Side-Chain Recognition in a Minibinder for a Bacterial DNA Repair Protein

The target is a bacterial methylated-DNA--[protein]-cysteine S-methyltransferase: MLLTVSTLPSPVGPLALACDAEGRLRGVSFGEGLAKVMRREYPDVALVDGETPEAMRVRLDAYFAGDQAALGCIPWSLDGAVAADGFQARVWRGLADIPAGLTISYGEMARRAGEPGAAQAAGVALNRNPIAVVLPCHRVVGADGAMVGFGGGLERKTWLLRHEGALLL

The starting design is a helical minibinder of 74 residues: QYSFEAFFLSLDDEDLEAILPDEVEDDPGFLEFFRQNKAALARRFLRENPGKDDDFDAFVRFLQRLWEEFQAAQ

The two are predicted to dock like this:
Amino acid sequence: MLLTVSTLPSPVGPLALACDAEGRLRGVSFGEGLAKVMRREYPDVALVDGETPEAMRVRLDAYFAGDQAALGCIPWSLDGAVAADGFQARVWRGLADIPAGLTISYGEMARRAGEPGAAQAAGVALNRNPIAVVLPCHRVVGADGAMVGFGGGLERKTWLLRHEGALLL
Amino acid sequence: QYSFEAFFLSLDDEDLEAILPDEVEDDPGFLEFFRQNKAALARRFLRENPGKDDDFDAFVRFLQRLWEEFQAAQ
């Protein structure tokens, strides 16, 4: 599979993006590490430098400018990923069902993914999310609202939640 | 079906790298220490965090403290 890698500036720093030939997002990272994640999930992947597709850039820019609905319009895929048929992919796919402005607990995510009582495993899966921001792992928080364990750093998680209205102060 | 001990024993280097600071990727000593001691570390977690075997925040804090202790011991 061939993925085009590009970088998009954002209020949370540069986003590294990996897009397939169908224009679907396969990866998002906060800076370095995108290639490692793409090779983890797609061992035969070929990565080439290129430009962010215009439709993708417009939608991400709109999201960061305050248009929450733009994020849900971004096409993504986990098809063919190493984890695609397992619990981790059920967690990742389930992220798309959490609306902007709301959060759920790690335990609730585990329950939605079919494994009640597996909050730690859900948390590990969220930290391995190949498509940060667009699959909104930042919307999963500790049971009392505690803010721990975010691969992009707590500052980015807090910013994204404030941006979405889930965290007012 | 799901058990904390089975989960903990299944953790690999990539799981730790996903949760801990980026510097852990460049510390093969810590990763080797963790791999060699998973059973003892799982028991230590349960002893230090009773009733928290499904609590991700407690799990992350345990790993962070373990990483800090390892760094300090070098």

The site centers on a target helix bearing Q120, A121, G123, V124, N127 and R128, preceded by a loop at G117 and A118. Nearby lie the target's Y106, a loop running through D144 and V148, and a helix carrying K36 and R40. At the start, binder F4, F7, F56 and F59 gather around target Q120, while acidic binder residues face K36, R40 and R128.

All structures and effects here are computed, not measured, by comparing how well predicted interfaces rate. Each mutant is made from, and judged against, the working design, the best one so far.

1. The mutant F7Y, E25L, F45I, F59E ranks far lower than the starting design. No reliable pose emerges, so only the old contacts offer clues. Binder F7 lies against target Q120, A121 and V124, F59 against Q120, and E25 pairs with target K36. Adding a hydroxyl and a charge to the aromatic cluster may be costly, but no single replacement can be blamed.

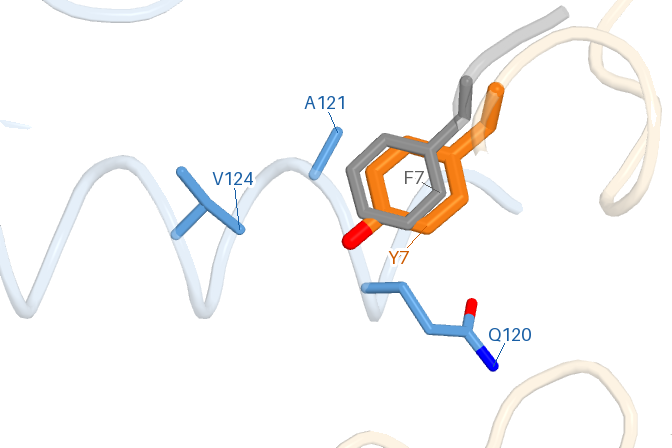
F7Y beside target Q120, A121 and V124, with the old side chain gray, the new one orange and target residues blue. In every panel, a dashed line is a polar contact in that particular model; the text follows the consensus of the predictions, so the two can differ.

2. R43A, F59L, R61F and Q64L together are favored by the calculation and become the working design. Binder L59 keeps the contact with target Q120, while A43, F61 and L64 make no lasting contact. Elsewhere, binder I19 and F56 gain target V124 and A18 gains R128, although D53 loses a backbone hydrogen bond to Q120. The benefit may be indirect, a closer seating on the central helix.

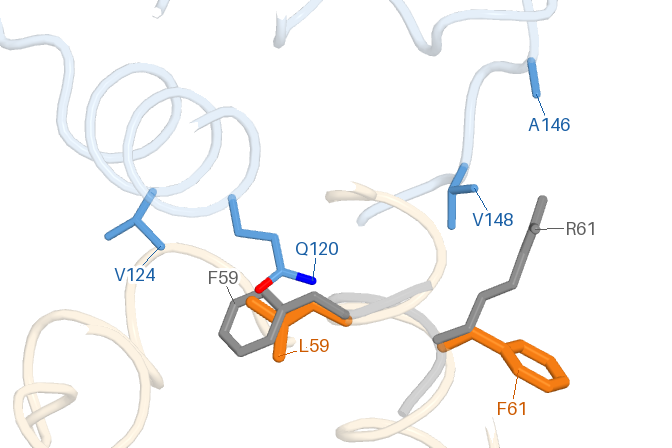
F59L and R61F with target Q120, V124, A146 and V148.

3. For Y2K, D15G, E17H and D54N, the predicted effect is strongly negative, and the binder cannot be placed with confidence. Binder Y2 and D54 normally rest on the target loop at G117, while D15 and E17 form salt bridges with target R128 and K36. The mutant removes three acids and adds a lysine near a site with several basic residues. Glycine may also loosen the binder's second helix.

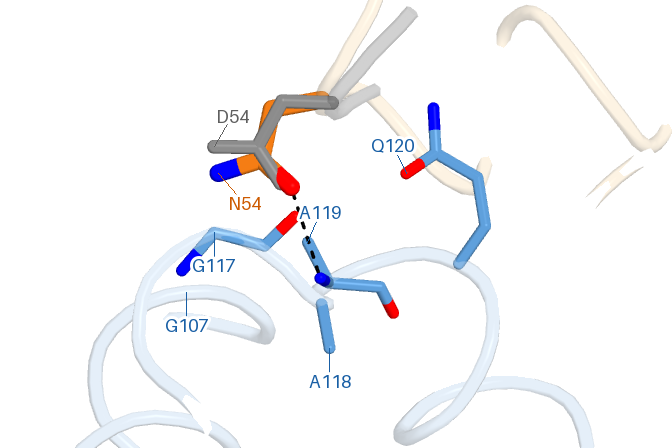
D54N with target G107, G117, A118, A119 and Q120.

4. With E14L and D53H, the design ranks lower. Binder L14 still lies against target R40 but cannot keep the salt bridge to R128, and I19 loses target N127. Position 53 only grazes target Q120 in either form. A charge pair lost without substitute is a plausible cause.

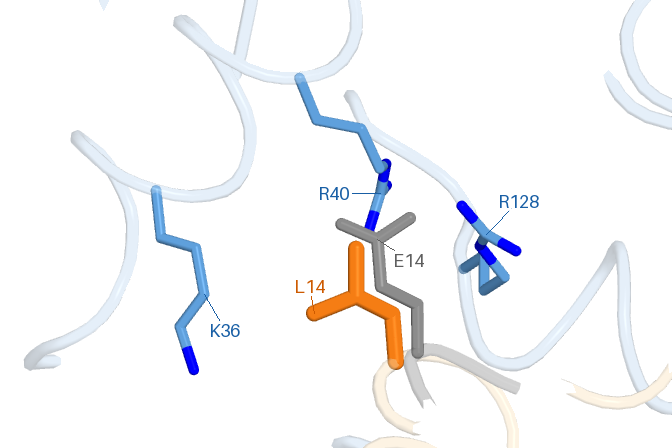
E14L with target K36, R40 and R128.

5. The calculation strongly disfavors F4Y with L11Q, and finds no dependable pose. Binder F4 sits against target Q120, whereas L11 only brushes target V124. Both replacements add polarity, which could disturb either the interface or the binder's own packing.

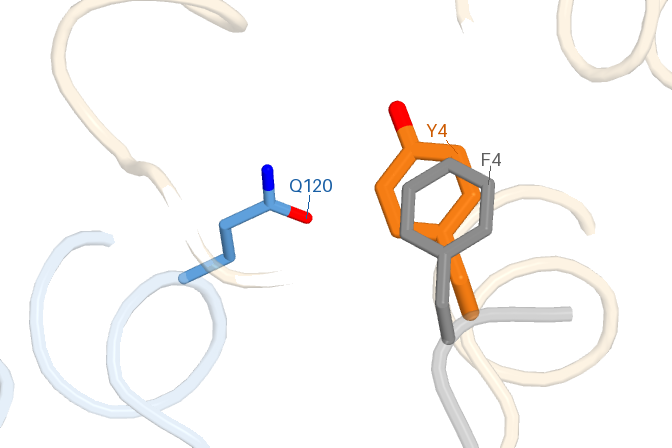
F4Y beside target Q120.

6. The combination E14D, I19L, D57F, F61I has a negative predicted effect. Binder D14 touches target R40 but loses the bridge to R128, and A18 also loses R128. Binder F57 removes a like-charge approach to target D144, yet contacts only V148, as the aspartate does. L19 keeps its partners and I61 has none, so no new contact offsets the losses.

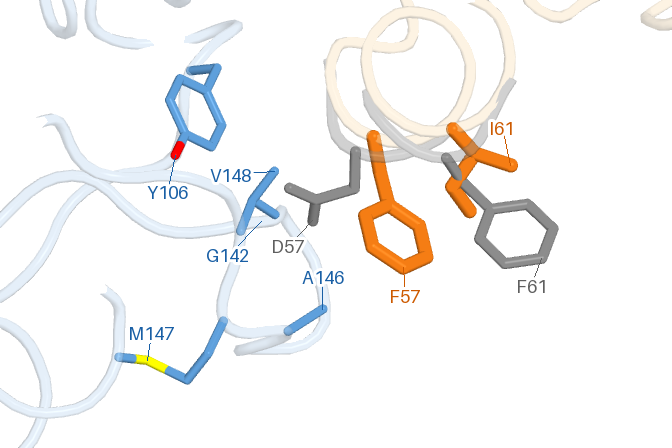
D57F and F61I with target Y106, G142, A146, M147 and V148.

7. F7E, L11H, F45L and D57L together rank much lower, with no trustworthy pose. Binder L57 would relieve the repulsion from target D144, but E7 puts a charge where a ring covers target A121 and V124. Burying a carboxylate on nonpolar groups is generally expensive, making F7E a reasonable, unproven suspect.

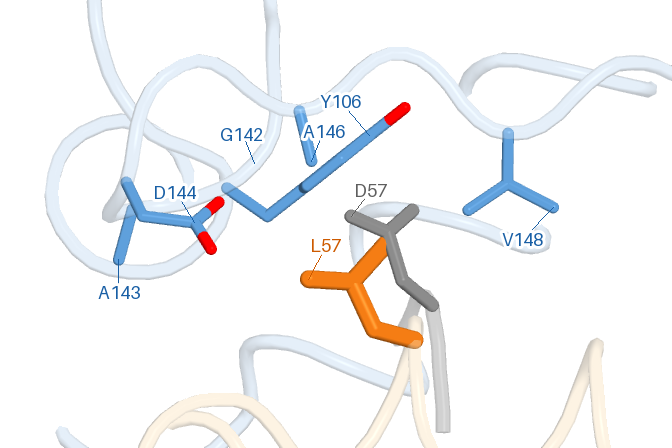
D57L laid onto the working design's pose, with target Y106, G142, A143, D144, A146 and V148.

8. The mutant E14Y, E17W, D54K, D57F is heavily disfavored. Binder Y14 and W17 lie against the target helix around K36, but the salt bridges to R128 and K36 are gone. Binder K54 loses the hydrogen bond to the backbone of target A119, and F57 again reaches only V148. Added aromatic contact apparently does not repay the removal of four acids.

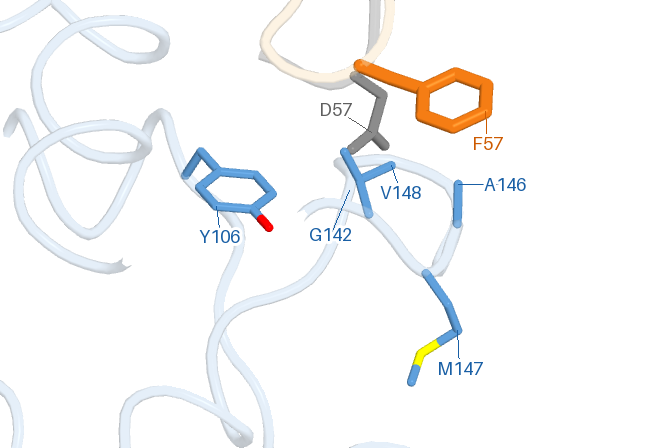
D57F with target Y106, G142, A146, M147 and V148.

9. The predicted effect of D57H with Q71R is positive, and both enter the working design. Binder H57 ends the like-charge approach to target D144 and extends the contact from V148 to Y106, A146 and M147. Phenylalanine also removes the charge but lacks these partners, so the smaller, polar ring seems to fit better. Binder R71 stays clear of the target, though its share cannot be separated.

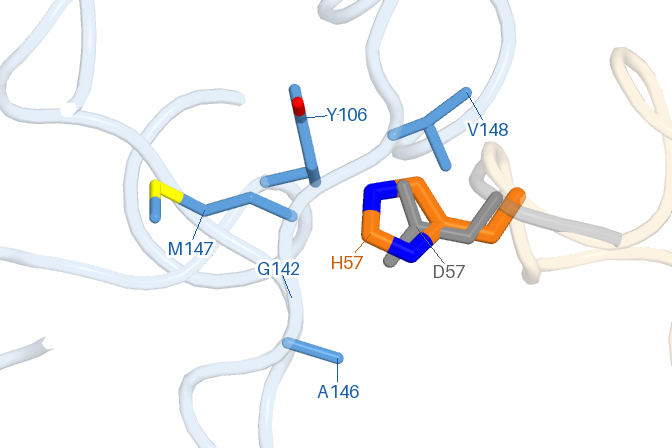
D57H with target Y106, G142, A146, M147 and V148.

10. A mutant carrying F4L, F7L, E14M and K52M ranks lower. Both leucines retain the rings' partners, but binder M14 loses the bridge to target R128 and M52 the backbone hydrogen bond to Q120. Binder D15 and I19 slip off target V124. New hydrogen bonds from binder S10 to R128, and contact between L11 and V124, appear not to compensate.

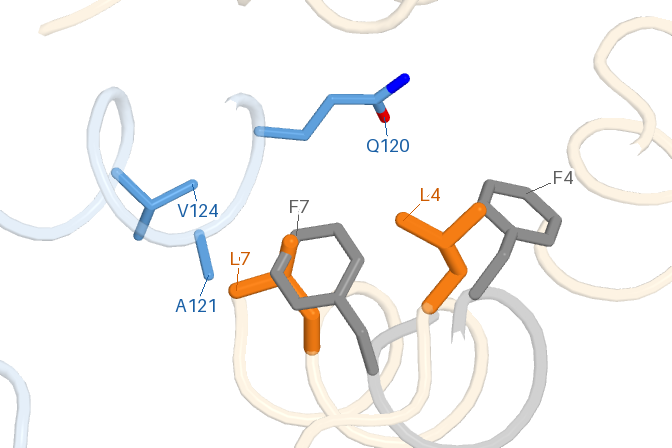
F7L and F4L with target Q120, A121 and V124.

11. D12S with L20Y is disfavored. Binder S12 merely skims target R128, where aspartate forms a salt bridge. Binder Y20 and I19 gain target F150, and D15 hydrogen bonds to Q88, but I19 loses N127 and D54 loses G117. The charge pair and central contacts may be worth more than these peripheral gains.

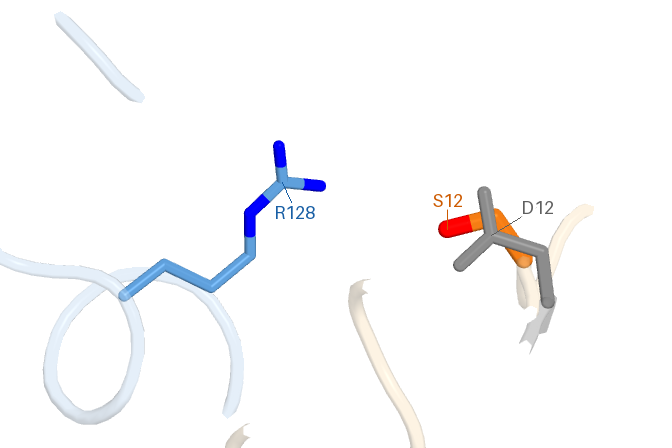
D12S beside target R128.

12. Making D15V and D54S together has a large negative predicted effect and leaves the pose uncertain. Valine cannot reproduce the bridge from binder D15 to target R128, and serine may not hold target G117 and A119 as D54 does. The same two positions change in mutant 3, suggesting that at least one aspartate is an anchor.

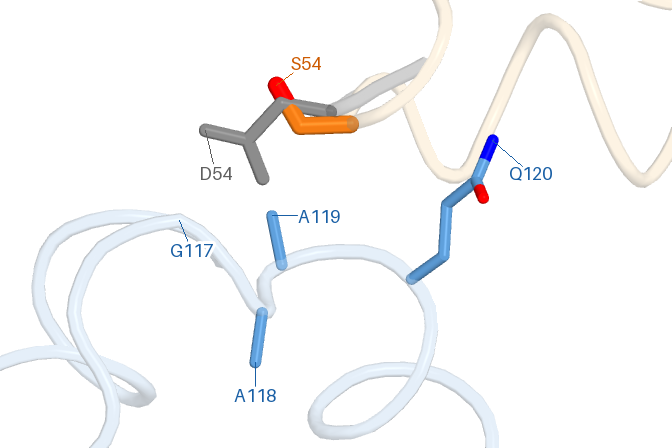
D54S with target G117, A118, A119 and Q120.

13. The pair A6S, E14D ranks higher and is carried forward. Binder S6 has no persistent target contact. The shorter acid at binder position 14 trades its bridge to target R128 for one to R40, while D12 and D15 still serve R128. Spreading the acids over both arginines may explain the gain. The R40 bridge is absent in mutant 6, so it seems to depend on context.

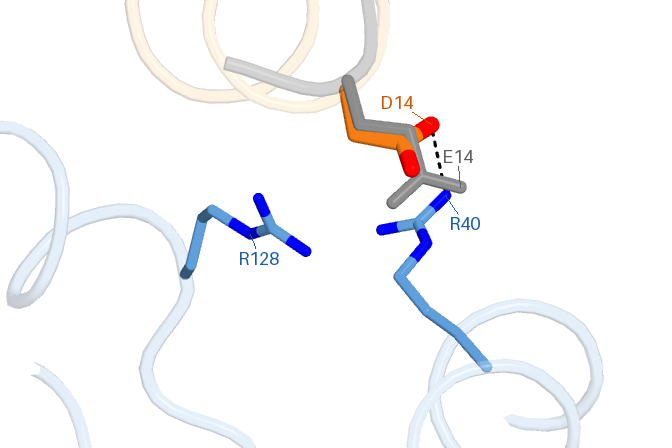
E14D with target R40 and R128.

14. L11N, I19F, E25S and D53E are, as a set, strongly disfavored, and no credible pose results. A ring at binder position 19 may crowd target V124 and N127, and S25 cannot form a salt bridge with target K36. Binder L11 again turns polar, as in mutants 5 and 7, which hints at a structural role despite its slight target contact.

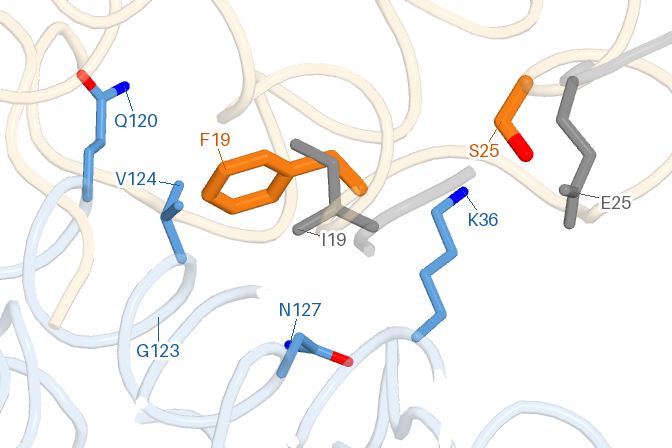
I19F and E25S laid onto the working design's pose, with target K36, Q120, G123, V124 and N127.

15. With Y2W and E25D, the predicted effect is negative. The larger ring of binder W2 keeps target A118 but exchanges G117 for A121. Binder D25, one methylene shorter than glutamate, loses the salt bridge to target K36. Correct charge is apparently of little use without sufficient reach.

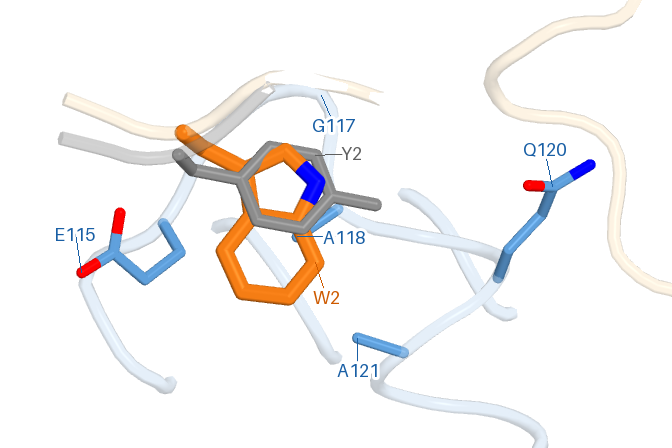
Y2W with target E115, G117, A118, Q120 and A121.

16. The mutant I19L, H57D ranks far lower. Binder L19 keeps target V124 and N127. Binder D57 again approaches target D144, giving up Y106, A146, M147 and the histidine's hydrogen bond to the V148 backbone. Binder D14 also loses target R40. Read with mutant 9, this supports histidine at 57, although I19L may contribute.

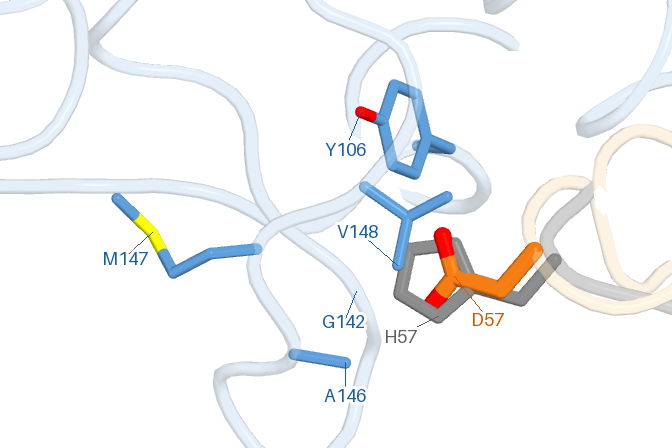
H57D with target Y106, G142, A146, M147 and V148.

17. E17I with D53E leaves the ranking essentially unchanged, and the working design stands. Binder I17 gives up the bridge to target K36, E53 remains marginal to Q120, and V60 loses target V148. The bridge from position 17 seems dispensable, perhaps because binder E25 also pairs with K36.

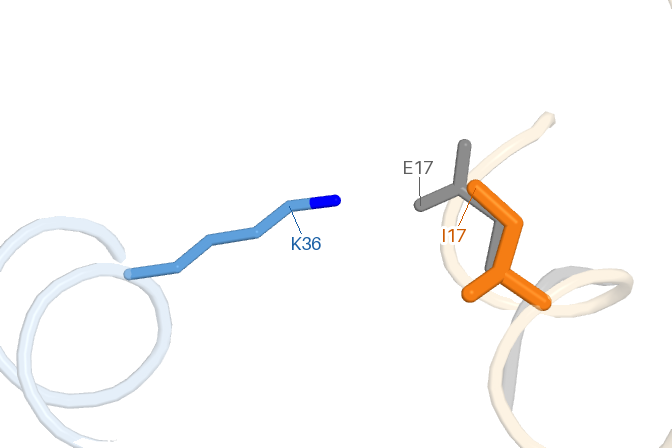
E17I beside target K36.

18. The calculation disfavors I19V with F56L by a wide margin. Binder V19 keeps its partners, while L56 exchanges target V124 for V148. Binder H57 loses target Y106, A18 loses R128, and D14 loses its bridge to R40. The smaller side chains may fill the center less well and unsettle contacts on both sides.

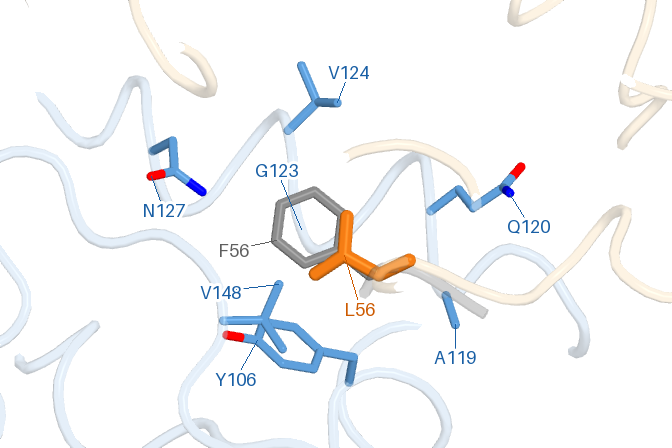
F56L with target Y106, A119, Q120, G123, V124, N127 and V148.

The best design overall is mutant 13, which carries A6S, E14D, R43A, D57H, F59L, R61F, Q64L and Q71R. It ranks far higher than the start and has a confidently predicted interface: QYSFESFFLSLDDDDLEAILPDEVEDDPGFLEFFRQNKAALAARFLRENPGKDDDFHALVFFLLRLWEEFRAAQ

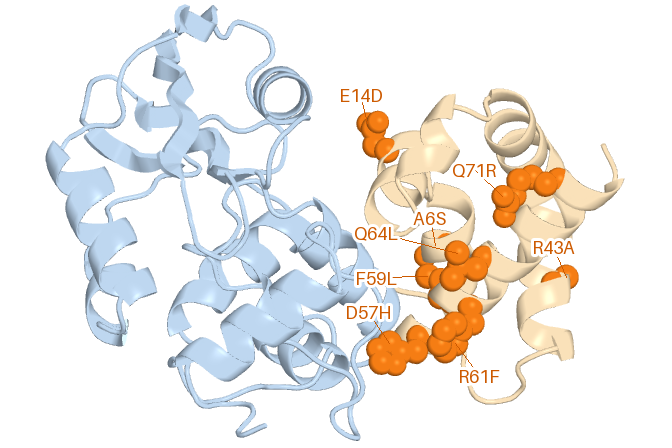
The final complex, with the target pale blue, the binder pale orange and side chains that differ from the start as orange spheres.

The predictions favor a nonpolar center on target Q120, G123 and V124, supplied by binder F4, F7, F56 and L59, with I19 against V124 and N127. They favor acids around it: binder D12 and D15 for target R128, D14 for R40, and the longer E25 for K36. Binder Y2 and D54 hold the target loop at G117, and H57 offers a compact polar ring to target Y106 and the V148 loop. Binder positions 17 and 53 appear more tolerant.

Since every mutant combines replacements, these preferences are inferences. The calculation argues against an acid near target D144, polar groups at binder positions 4, 7 and 11, resizing I19 or F56, and trading the arginine salt bridges for nonpolar bulk.